# Fitting a minibinder to a Neisseria zinc protease

The binder covers a helical stretch of a Neisseria zinc protease and the loops beside it, a surface of mostly nonpolar side chains mixed with some charged ones. All structures and binding changes here come from a computer model's assessment of each interface, not from measurement.

Target: MANVGRQNAKTELLNTTNTGSPVVVPLPPESRELTAGEISLAKLMFKDSIPYKKVRIVRGELLGMPDHSENAMTPFGEIHLPSKKYDEIKDFYNGSIEQKRWFIHEMAHVWQYFAMDICVACRGVDIAMKGGYSQKHPSGRLMAYAYDLLGVDAKKEFKDFNIEQQADIICHYYLAVYHRNYSVNQTQFPTLLAQQTRREYILRGFLKNPTDKNLKSIEWNWGINDQNKSILGRAVNHRFYRRGTKFYSF

Starting binder, 64 residues: MIDEIMATDLSDFDKLYKVIDALENDPGSILSFKYAHSLVIRNAGKLSDEEMLEKIKAFHDAQQ

A model of the two together, with the target as the first chain:
């Protein structure tokens, strides 16, 4: 039921023809530029690697689809916020610490799109089709986002993380450095600070020069244990298609 | 072309992947690609690959 009235109010009939059926094309969704505060906030992590004047925050889902969750989506270098959050948050610079973390996470996808030449939408589709946004890691996080720099990921470099892990590593660094008291007191990610020394190491190239193309994620998948390998092995034995995760992960 | 992919003996998973890849690589299909992306993100794990293929094809055909 959400957004039906908005969609109807904003829809124009652009191509009514003698064929009897009008082509309904929705009006462009409401959007805005980044504020000066938002640009300043993003520059803490991304420096001048993002064309900030090209970045828009967009009200609602792609193509005017009804909101389906409280999640943002950033598939094409624009940040799509749930409509209610768009209306509430006029400037992330003035937001809560969690809202700033959320903004930095989405700006990491903007960075991946513009600076790393990643088809973020393609990566997201691939992760979704493999269950990365629907299967839970034992920590309670979705599999796509889970990482452990003191465990299974201890020897990885930044490029060896998928696009969601990269975004979380960046925003967790942001929390650890700029919001240390919050990071000490939060309980949602108990090892956040314990992993910070390793996180600083893997981010060393990013922190020095976020335009370095060697930072580009080469990992399309999410974490795989022995049981998941068997399932994914069947699903991805078509290594000949351009997704190429098998070729990259040998 | 979507119709050619749908006619293959590939699994629904592989058809879905190839359809979305084909839409992404066709500049005239940008709306269909955006729809397919949104559909998959919203519904993976809830709808079958076949159901998503049917919806994507229906949307794309309506754009023609």
């Amino acid at each position: 039921m959400a957004n039906v009235g908005r969609q109807n109010a904003k829809t124009e009939l652009l191509n009514t023809t003698n064929t009897g059926s009008p082509v309904v094309v929705p009006l462009p969704p409401e959007s805005r530029e980044l504020t000066a505060g938002e640009i300043s906030l993003a520059k803490l992590m991304f420096k001048d690697s993002i064309p900030y004047k090209k970045v828009r925050i967009v009200r609602g889902e792609l193509l005017g689809m009804p909101d389906h969750s409280e999640n943002a989506m950033t598939p094409f270098g624009e940040i799509h916020l749930p409509s209610k959050k768009y209306d509430e948050i006029k400037d992330f610079y003035n937001g809560s610490i969690e809202q700033k973390r959320w903004f930095i996470h989405e700006m990491a996808h903007v960075w991946q799109y513009f600076a790393m030449d990643i088809c973020v939408a393609c990566r997201g589709v691939d992760i979704a089709m493999k269950g990365g946004y629907s299967q839970k890691h034992p920590s309670g996080r979705l599999m796509a986002y889970a990482y452990d720099l003191l465990g299974v990921d201890a020897k990885k470099e930044f490029k060896d993380f998928n696009i969601e892990q990269q975004a979380d590593i960046i925003c967790h660094y942001y929390l650890a450095v700029y919001h240390r008291n919050y990071s000490v007191n939060q309980t949602q990610f108990p090892t956040l600070l314990a992993q910070q020394t390793r996180r600083e190491y893997i981010l060393r190239g990013f922190l020095k020069n976020p335009t370095d193309k060697n930072l580009k994620s080469i990992e399309w998948n999410w974490g795989i244990n022995d049981q998941n390998k068997s399932i994914l092995g069947r699903a991805v034995n078509h290594r000949f298609y351009r997704r190429g995760t098998k070729f990259y992960s040998f | 072309m979507i119709d050619e992919i749908m006619a293959t003996d590939l699994s629904d998973f592989d058809k879905l992947y190839k359809v979305i890849d084909a839409l992404e690589n066709d500049p005239g299909s940008i709306l269909s690609f955006k729809y397919a992306h949104s559909l998959v993100i919203r519904n993976a794990g809830k709808l079958s690959d076949e159901e998503m293929l049917e919806k994507i094809k229906a949307f794309h055909d309506a754009q023609q």

Binder helix 2 lies against target V125, D126 and M129, while helix 3 spans that same target helix and the loops bearing E61, L63, M65 and F76. Below, residues belong to the binder unless marked as the target's. Each candidate is made from, and compared with, the best design so far, called the reference.

## Helix 3 and its neighbours

Q: Is K34N+H37F predicted to be affinity-enhancing, affinity-reducing or neutral?

A: Strongly affinity-reducing, in the prediction. On helix 3, K34 rests against target L63 and F76; N34 instead touches target L62 and hydrogen-bonds to the L63 backbone. F37 keeps the histidine's partners and adds target L62. Losing lysine's long carbon chain beside target F76 may matter, but neither substitution is tested alone.

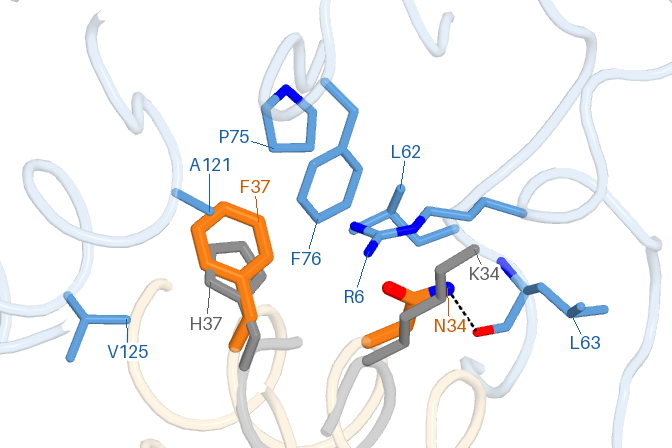
K34N and H37F near target L62, L63, P75 and F76, with old side chains gray, new ones orange and target residues blue. In every panel, a dashed line is a polar contact in that particular model; a bond that most other predictions lack is treated as absent in the text.

Q: How does D14L+R42I change predicted affinity?

A: It probably lowers it. On helix 2, L14 loses the aspartate's hydrogen bond to target H238. On helix 3, I42 still meets target M65 and H68, but cannot make arginine's salt bridge to target E61 or its hydrogen bond to the target P66 backbone. Nonpolar contact seems a poor replacement for these polar links.

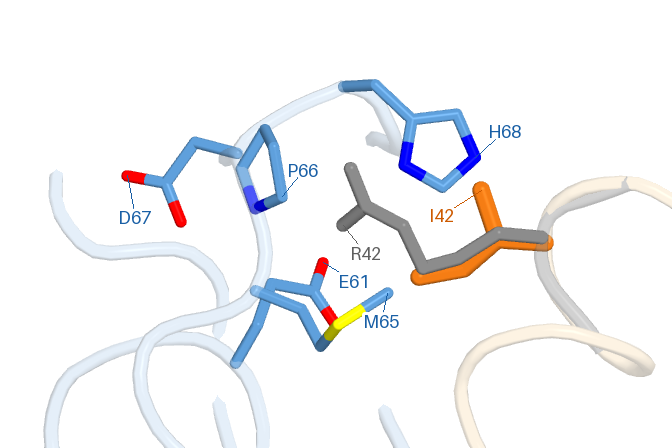
R42I near target E61, M65, P66 and H68.

Q: Relative to the reference, is A22E+L31P+S38R modelled as tighter or looser?

A: Much looser, as modelled. R38 keeps the serine's contact with target M65 and gains a salt bridge to target E61, while position 22 stays off the interface. P31 only grazes target L63, as leucine does. Proline may disturb helix 3, or the bulky arginine may force the accompanying shift in pose.

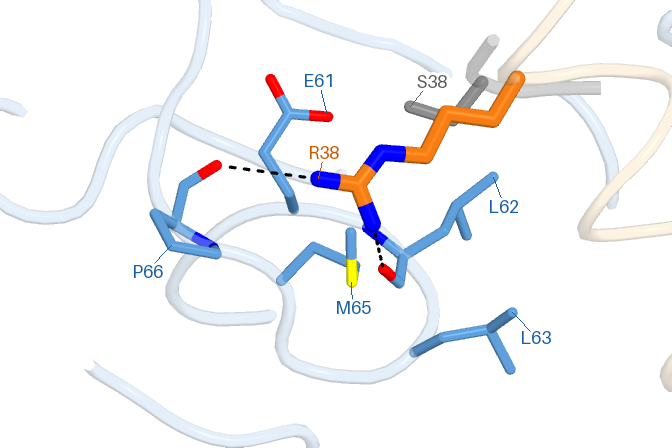
S38R near target E61, L62 and M65.

Q: True or false: H37I+V40L and the reference are expected to bind about equally.

A: False; the candidate is expected to bind worse. I37 retains target A121 and V125 but leaves target P75, and L40 meets target V125 as valine does. Nearby on helix 3, F33 loses target A121. The larger leucine may nudge the helix, though its effect cannot be separated from that of I37.

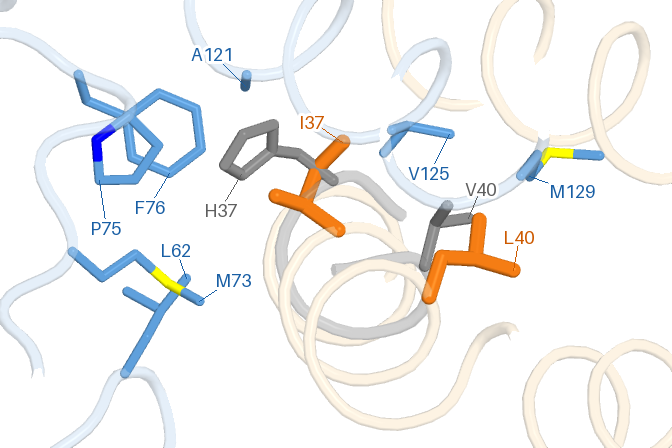
H37I and V40L near target P75, A121 and V125.

## Around the target helix and adjoining loops

Q: Is Y17Q+K18L+A44S predicted to enhance affinity, reduce it or be neutral?

A: Neutral in the prediction, so the starting design remains the reference. On helix 2, Q17 hydrogen-bonds to target D126 where tyrosine packs, and L18 gives an idle position a contact with target Y248. Loop residue S44 adds a hydrogen bond to the target A128 backbone, while D14 loses its bond to target H238. New hydrogen bonds may gain little because they replace bonds to water.

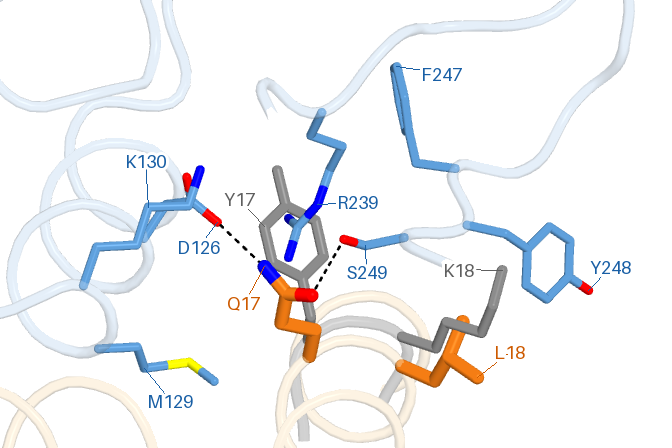
Y17Q and K18L near target D126, M129 and Y248.

Q: What does K34H+Y35F+A44F do to computed affinity?

A: It probably lowers it sharply. In the reference, K34 meets target L63 and F76, Y35 meets target M65, and A44 meets target A128. The candidate cannot be placed reliably, so its contacts offer no explanation. One possibility is that phenylalanine overfills the alanine's space.

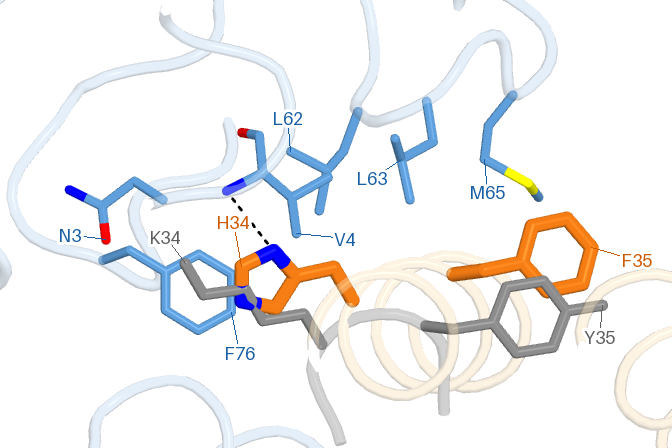
K34H and Y35F near target L63, M65 and F76.

Q: Is K34S+V40I predicted to bind more tightly or more loosely than the reference?

A: More loosely, by prediction. Short S34 only brushes target L62, L63 and F76, whereas lysine lies against the latter two. I40 still meets target V125. The binder shifts and gains contacts with target I224 and N228, apparently too little to offset the thinner packing on the loops.

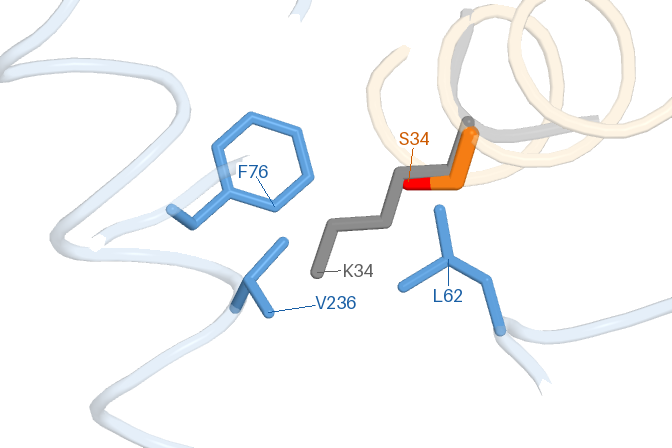
K34S near target L62 and F76, with the old binder laid onto the new pose.

Q: True or false: F13W+F33Y+R42K roughly matches the reference in modelled affinity.

A: False; modelled binding is far worse. W13, on helix 2, adds a hydrogen bond to the target M129 backbone, but Y33 loses target A121. K42 keeps the salt bridge to target E61 and gains target M73, while giving up target M65 and P66. The added hydroxyl at 33 may suit its nonpolar surroundings poorly, and lysine offers fewer hydrogen bonds than arginine.

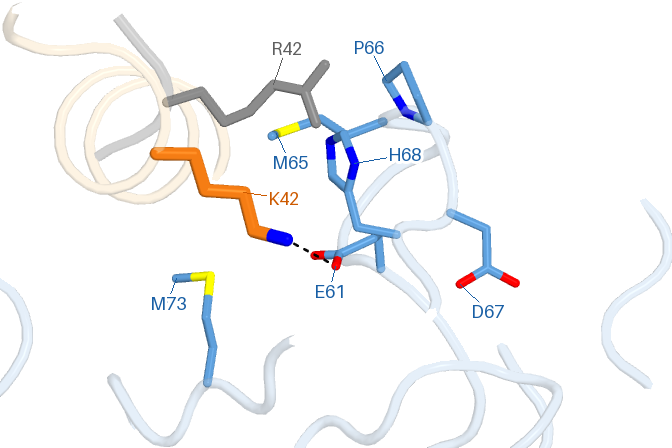
R42K near target E61, P66, H68 and M73.

Q: Does A44I+F59K count as affinity-enhancing, affinity-reducing or neutral in the prediction?

A: It is predicted to reduce affinity greatly. I44 keeps the alanine's contact with target A128 and adds target M129. Position 59, on helix 4, has no lasting target contact either way. The contacts explain little; crowding at 44 or a charge disturbing the binder's own packing could be responsible.

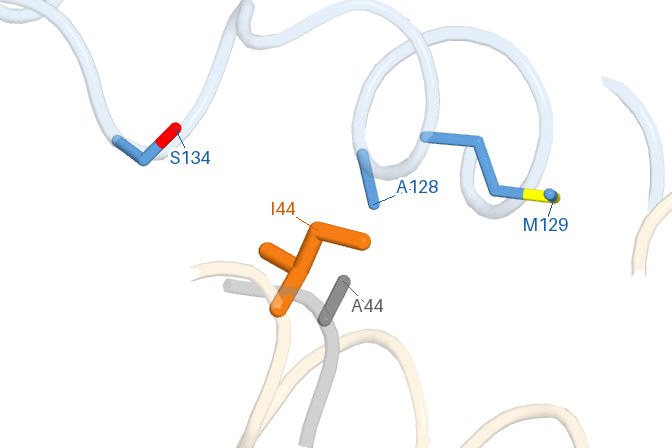
A44I near target A128, M129 and S134.

## Along helices 2 and 3

Q: How does E24L+I30E+S38A change predicted affinity?

A: It probably raises it greatly, and this candidate becomes the reference. A38 keeps target M65 and adds target L62, nonpolar neighbours that plausibly prefer a methyl group to serine's hydroxyl. L24 retains target C122 but gives up target C119 and a salt bridge to target R242. E30, like the isoleucine, has no steady partner. As the binder shifts, Y17 reaches target W222, R42 hydrogen-bonds to target H68, and the bond from D14 to target H238 disappears. No single substitution can take the credit.

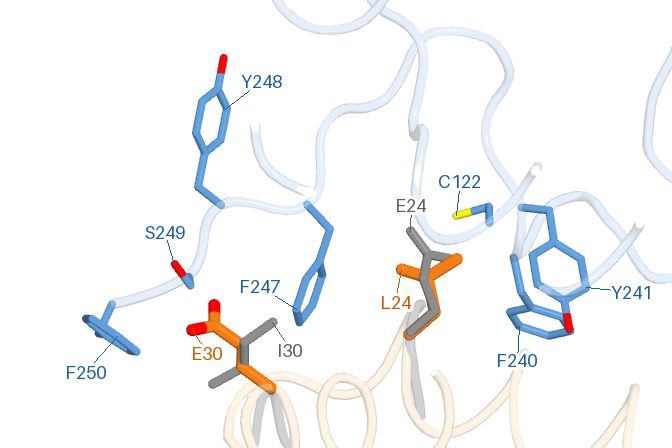
E24L and I30E near target C122, F240 and F250, with the old binder laid onto the new pose.

Q: Against this reference, is D14Y+L31K modelled as tighter or looser?

A: Far looser, as modelled. Position 14 has no stable target contact before or after, and K31 loses leucine's light touch on target L63. The binder adopts a different pose, which these small local changes do not explain.

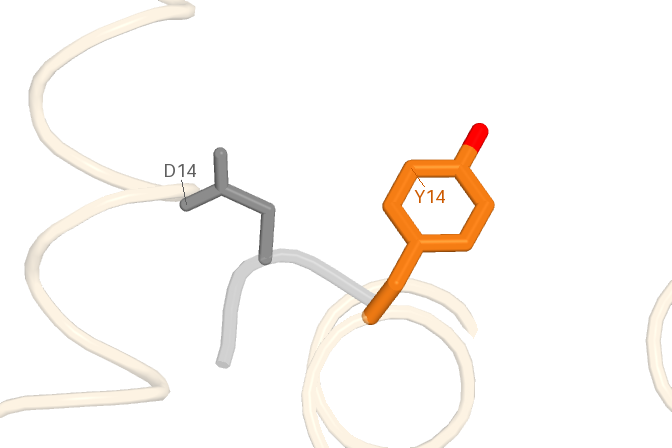
D14Y, with the old binder laid onto the new pose and no target residue close enough to draw.

Q: True or false: F13V+I20L+K34R and the reference are expected to bind about equally.

A: False; weaker binding is expected. V13 retains target M129, and L20 sits more firmly on target V125. R34 keeps target F76 but leaves target L63 for H238 and the G233 backbone. In the shifted pose, R42 loses its links to target E61 and H68, suggesting that gains in one place cost contacts in another.

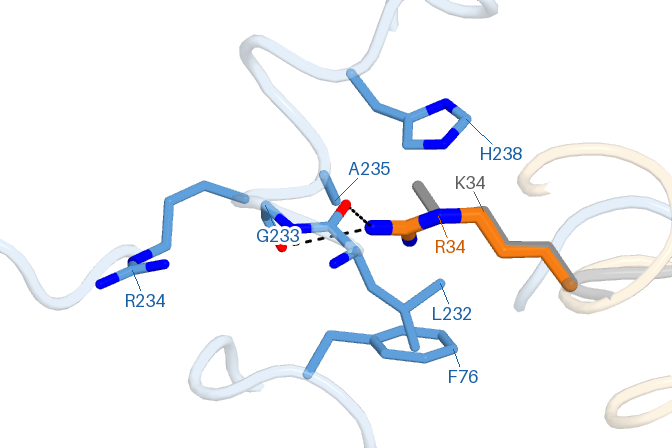
K34R near target F76, G233 and H238, with the old binder laid onto the new pose.

Q: Is D21E+H37V predicted to be affinity-enhancing, affinity-reducing or neutral?

A: Affinity-enhancing, by prediction, and both substitutions join the reference. The longer E21 reaches target F240, whereas D21 has no steady partner. V37 leaves target P75 but keeps target A121 and V125, a plausible match for a small nonpolar side chain. R42 trades target M65 for M73 and hydrogen-bonds to the target N71 backbone instead of target P66 and H68. Either substitution could drive the gain.

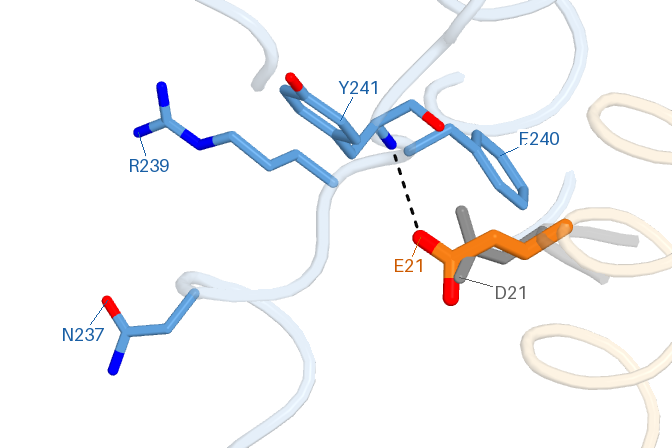
D21E near target R239, F240 and Y241.

## The rim of the interface

Q: What does Y17G+N25R do to computed affinity?

A: It probably lowers it sharply. G17 loses tyrosine's hydrogen bond to target D126 and its packing against target M129, merely skimming target W222. R25 loses the asparagine's contact with target R243, and R42 parts from target E61, N71 and M73. Glycine may both leave a gap and loosen helix 2.

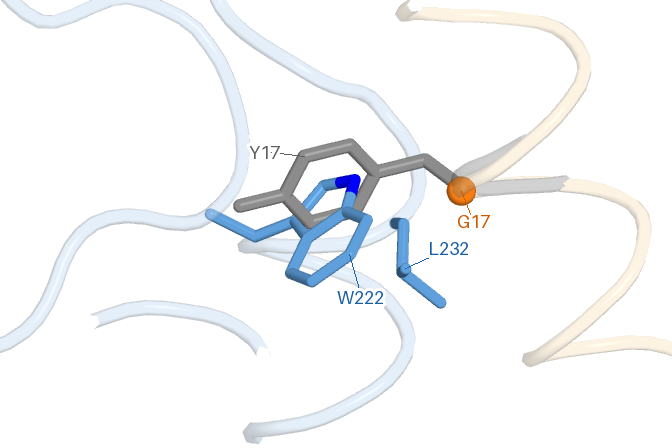
Y17G near target W222 and L232, with the old binder laid onto the new pose.

Q: Is G45I+F59V predicted to be tighter or looser than the reference?

A: Much looser, in the prediction. In the reference, loop residue G45 just grazes target S134, and F59 grazes target L63. The candidate has no reliable placement, so the cause is uncertain. The loop may need glycine's flexibility, or the fold may need the ring at 59.

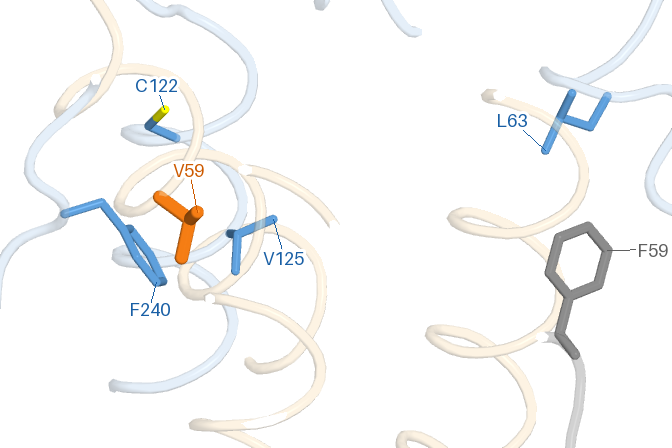
F59V near target L63, C122, V125 and F240, with the candidate laid onto the earlier design's pose.

Q: True or false: Y17R+K34R roughly matches the reference in modelled affinity.

A: False; modelled binding is worse. R17 keeps target M129 and engages target W222, but loses the hydrogen bond to target D126. R34 holds target F76 while exchanging target L63 for L62. Both candidates containing R34 lose its contact with target L63, hinting that lysine's shape matters as well as its charge.

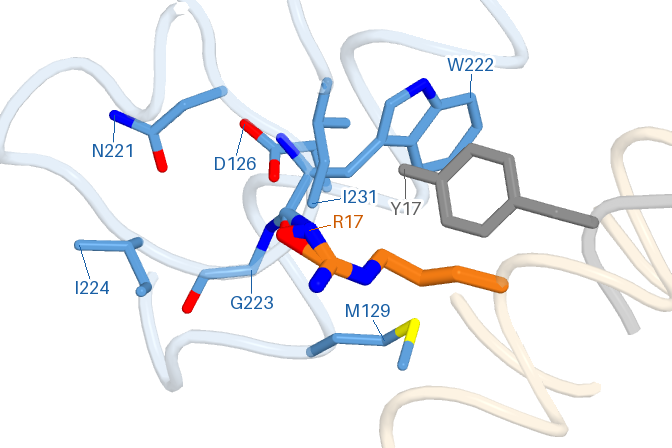
Y17R near target D126, M129 and W222.

## The whole interface

The best design carries D21E+E24L+I30E+H37V+S38A. Its interface is confidently modelled, and it is predicted to bind far better than the start.

Final binder: MIDEIMATDLSDFDKLYKVIEALLNDPGSELSFKYAVALVIRNAGKLSDEEMLEKIKAFHDAQQ

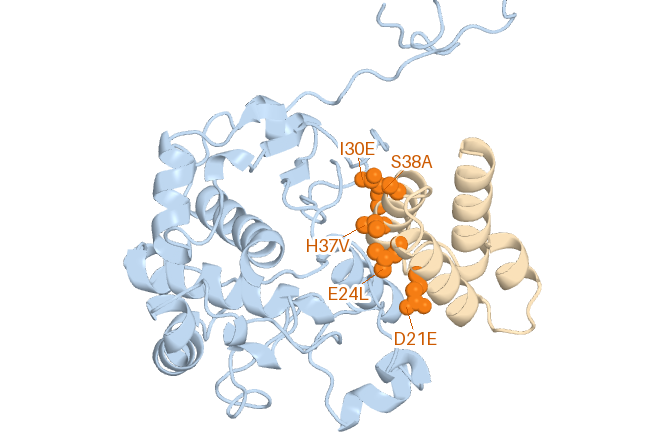
The final complex, with the target pale blue, the binder pale orange and side chains that differ from the start as orange spheres.

Because every candidate combines substitutions, preferences at single positions are inferences. On helix 3, the predictions favor compact nonpolar side chains at 37, against target A121 and V125, and at 38, against target L62. Around them, F33 covers target F76 and A121, Y35 meets target M65, and I41, never varied, meets target M73, G124 and Y133. They also favor keeping lysine at 34, along target L63, F76 and F250, and arginine at 42, paired with target E61.

On helix 2, the favored design places nonpolar F13 and L16 on target M129, and E21 on target F240. Position 17 appears to need a side chain that reaches both target D126 and M129, as tyrosine and glutamine do.

The predictions disfavor candidates with proline or glycine introduced into these helices, added bulk at 38, 40, 44 or 45, or replacements for K34, R42 or F59. An extra salt bridge or hydrogen bond does not ensure a gain: they favor a binder that fits the target's helix and loops together.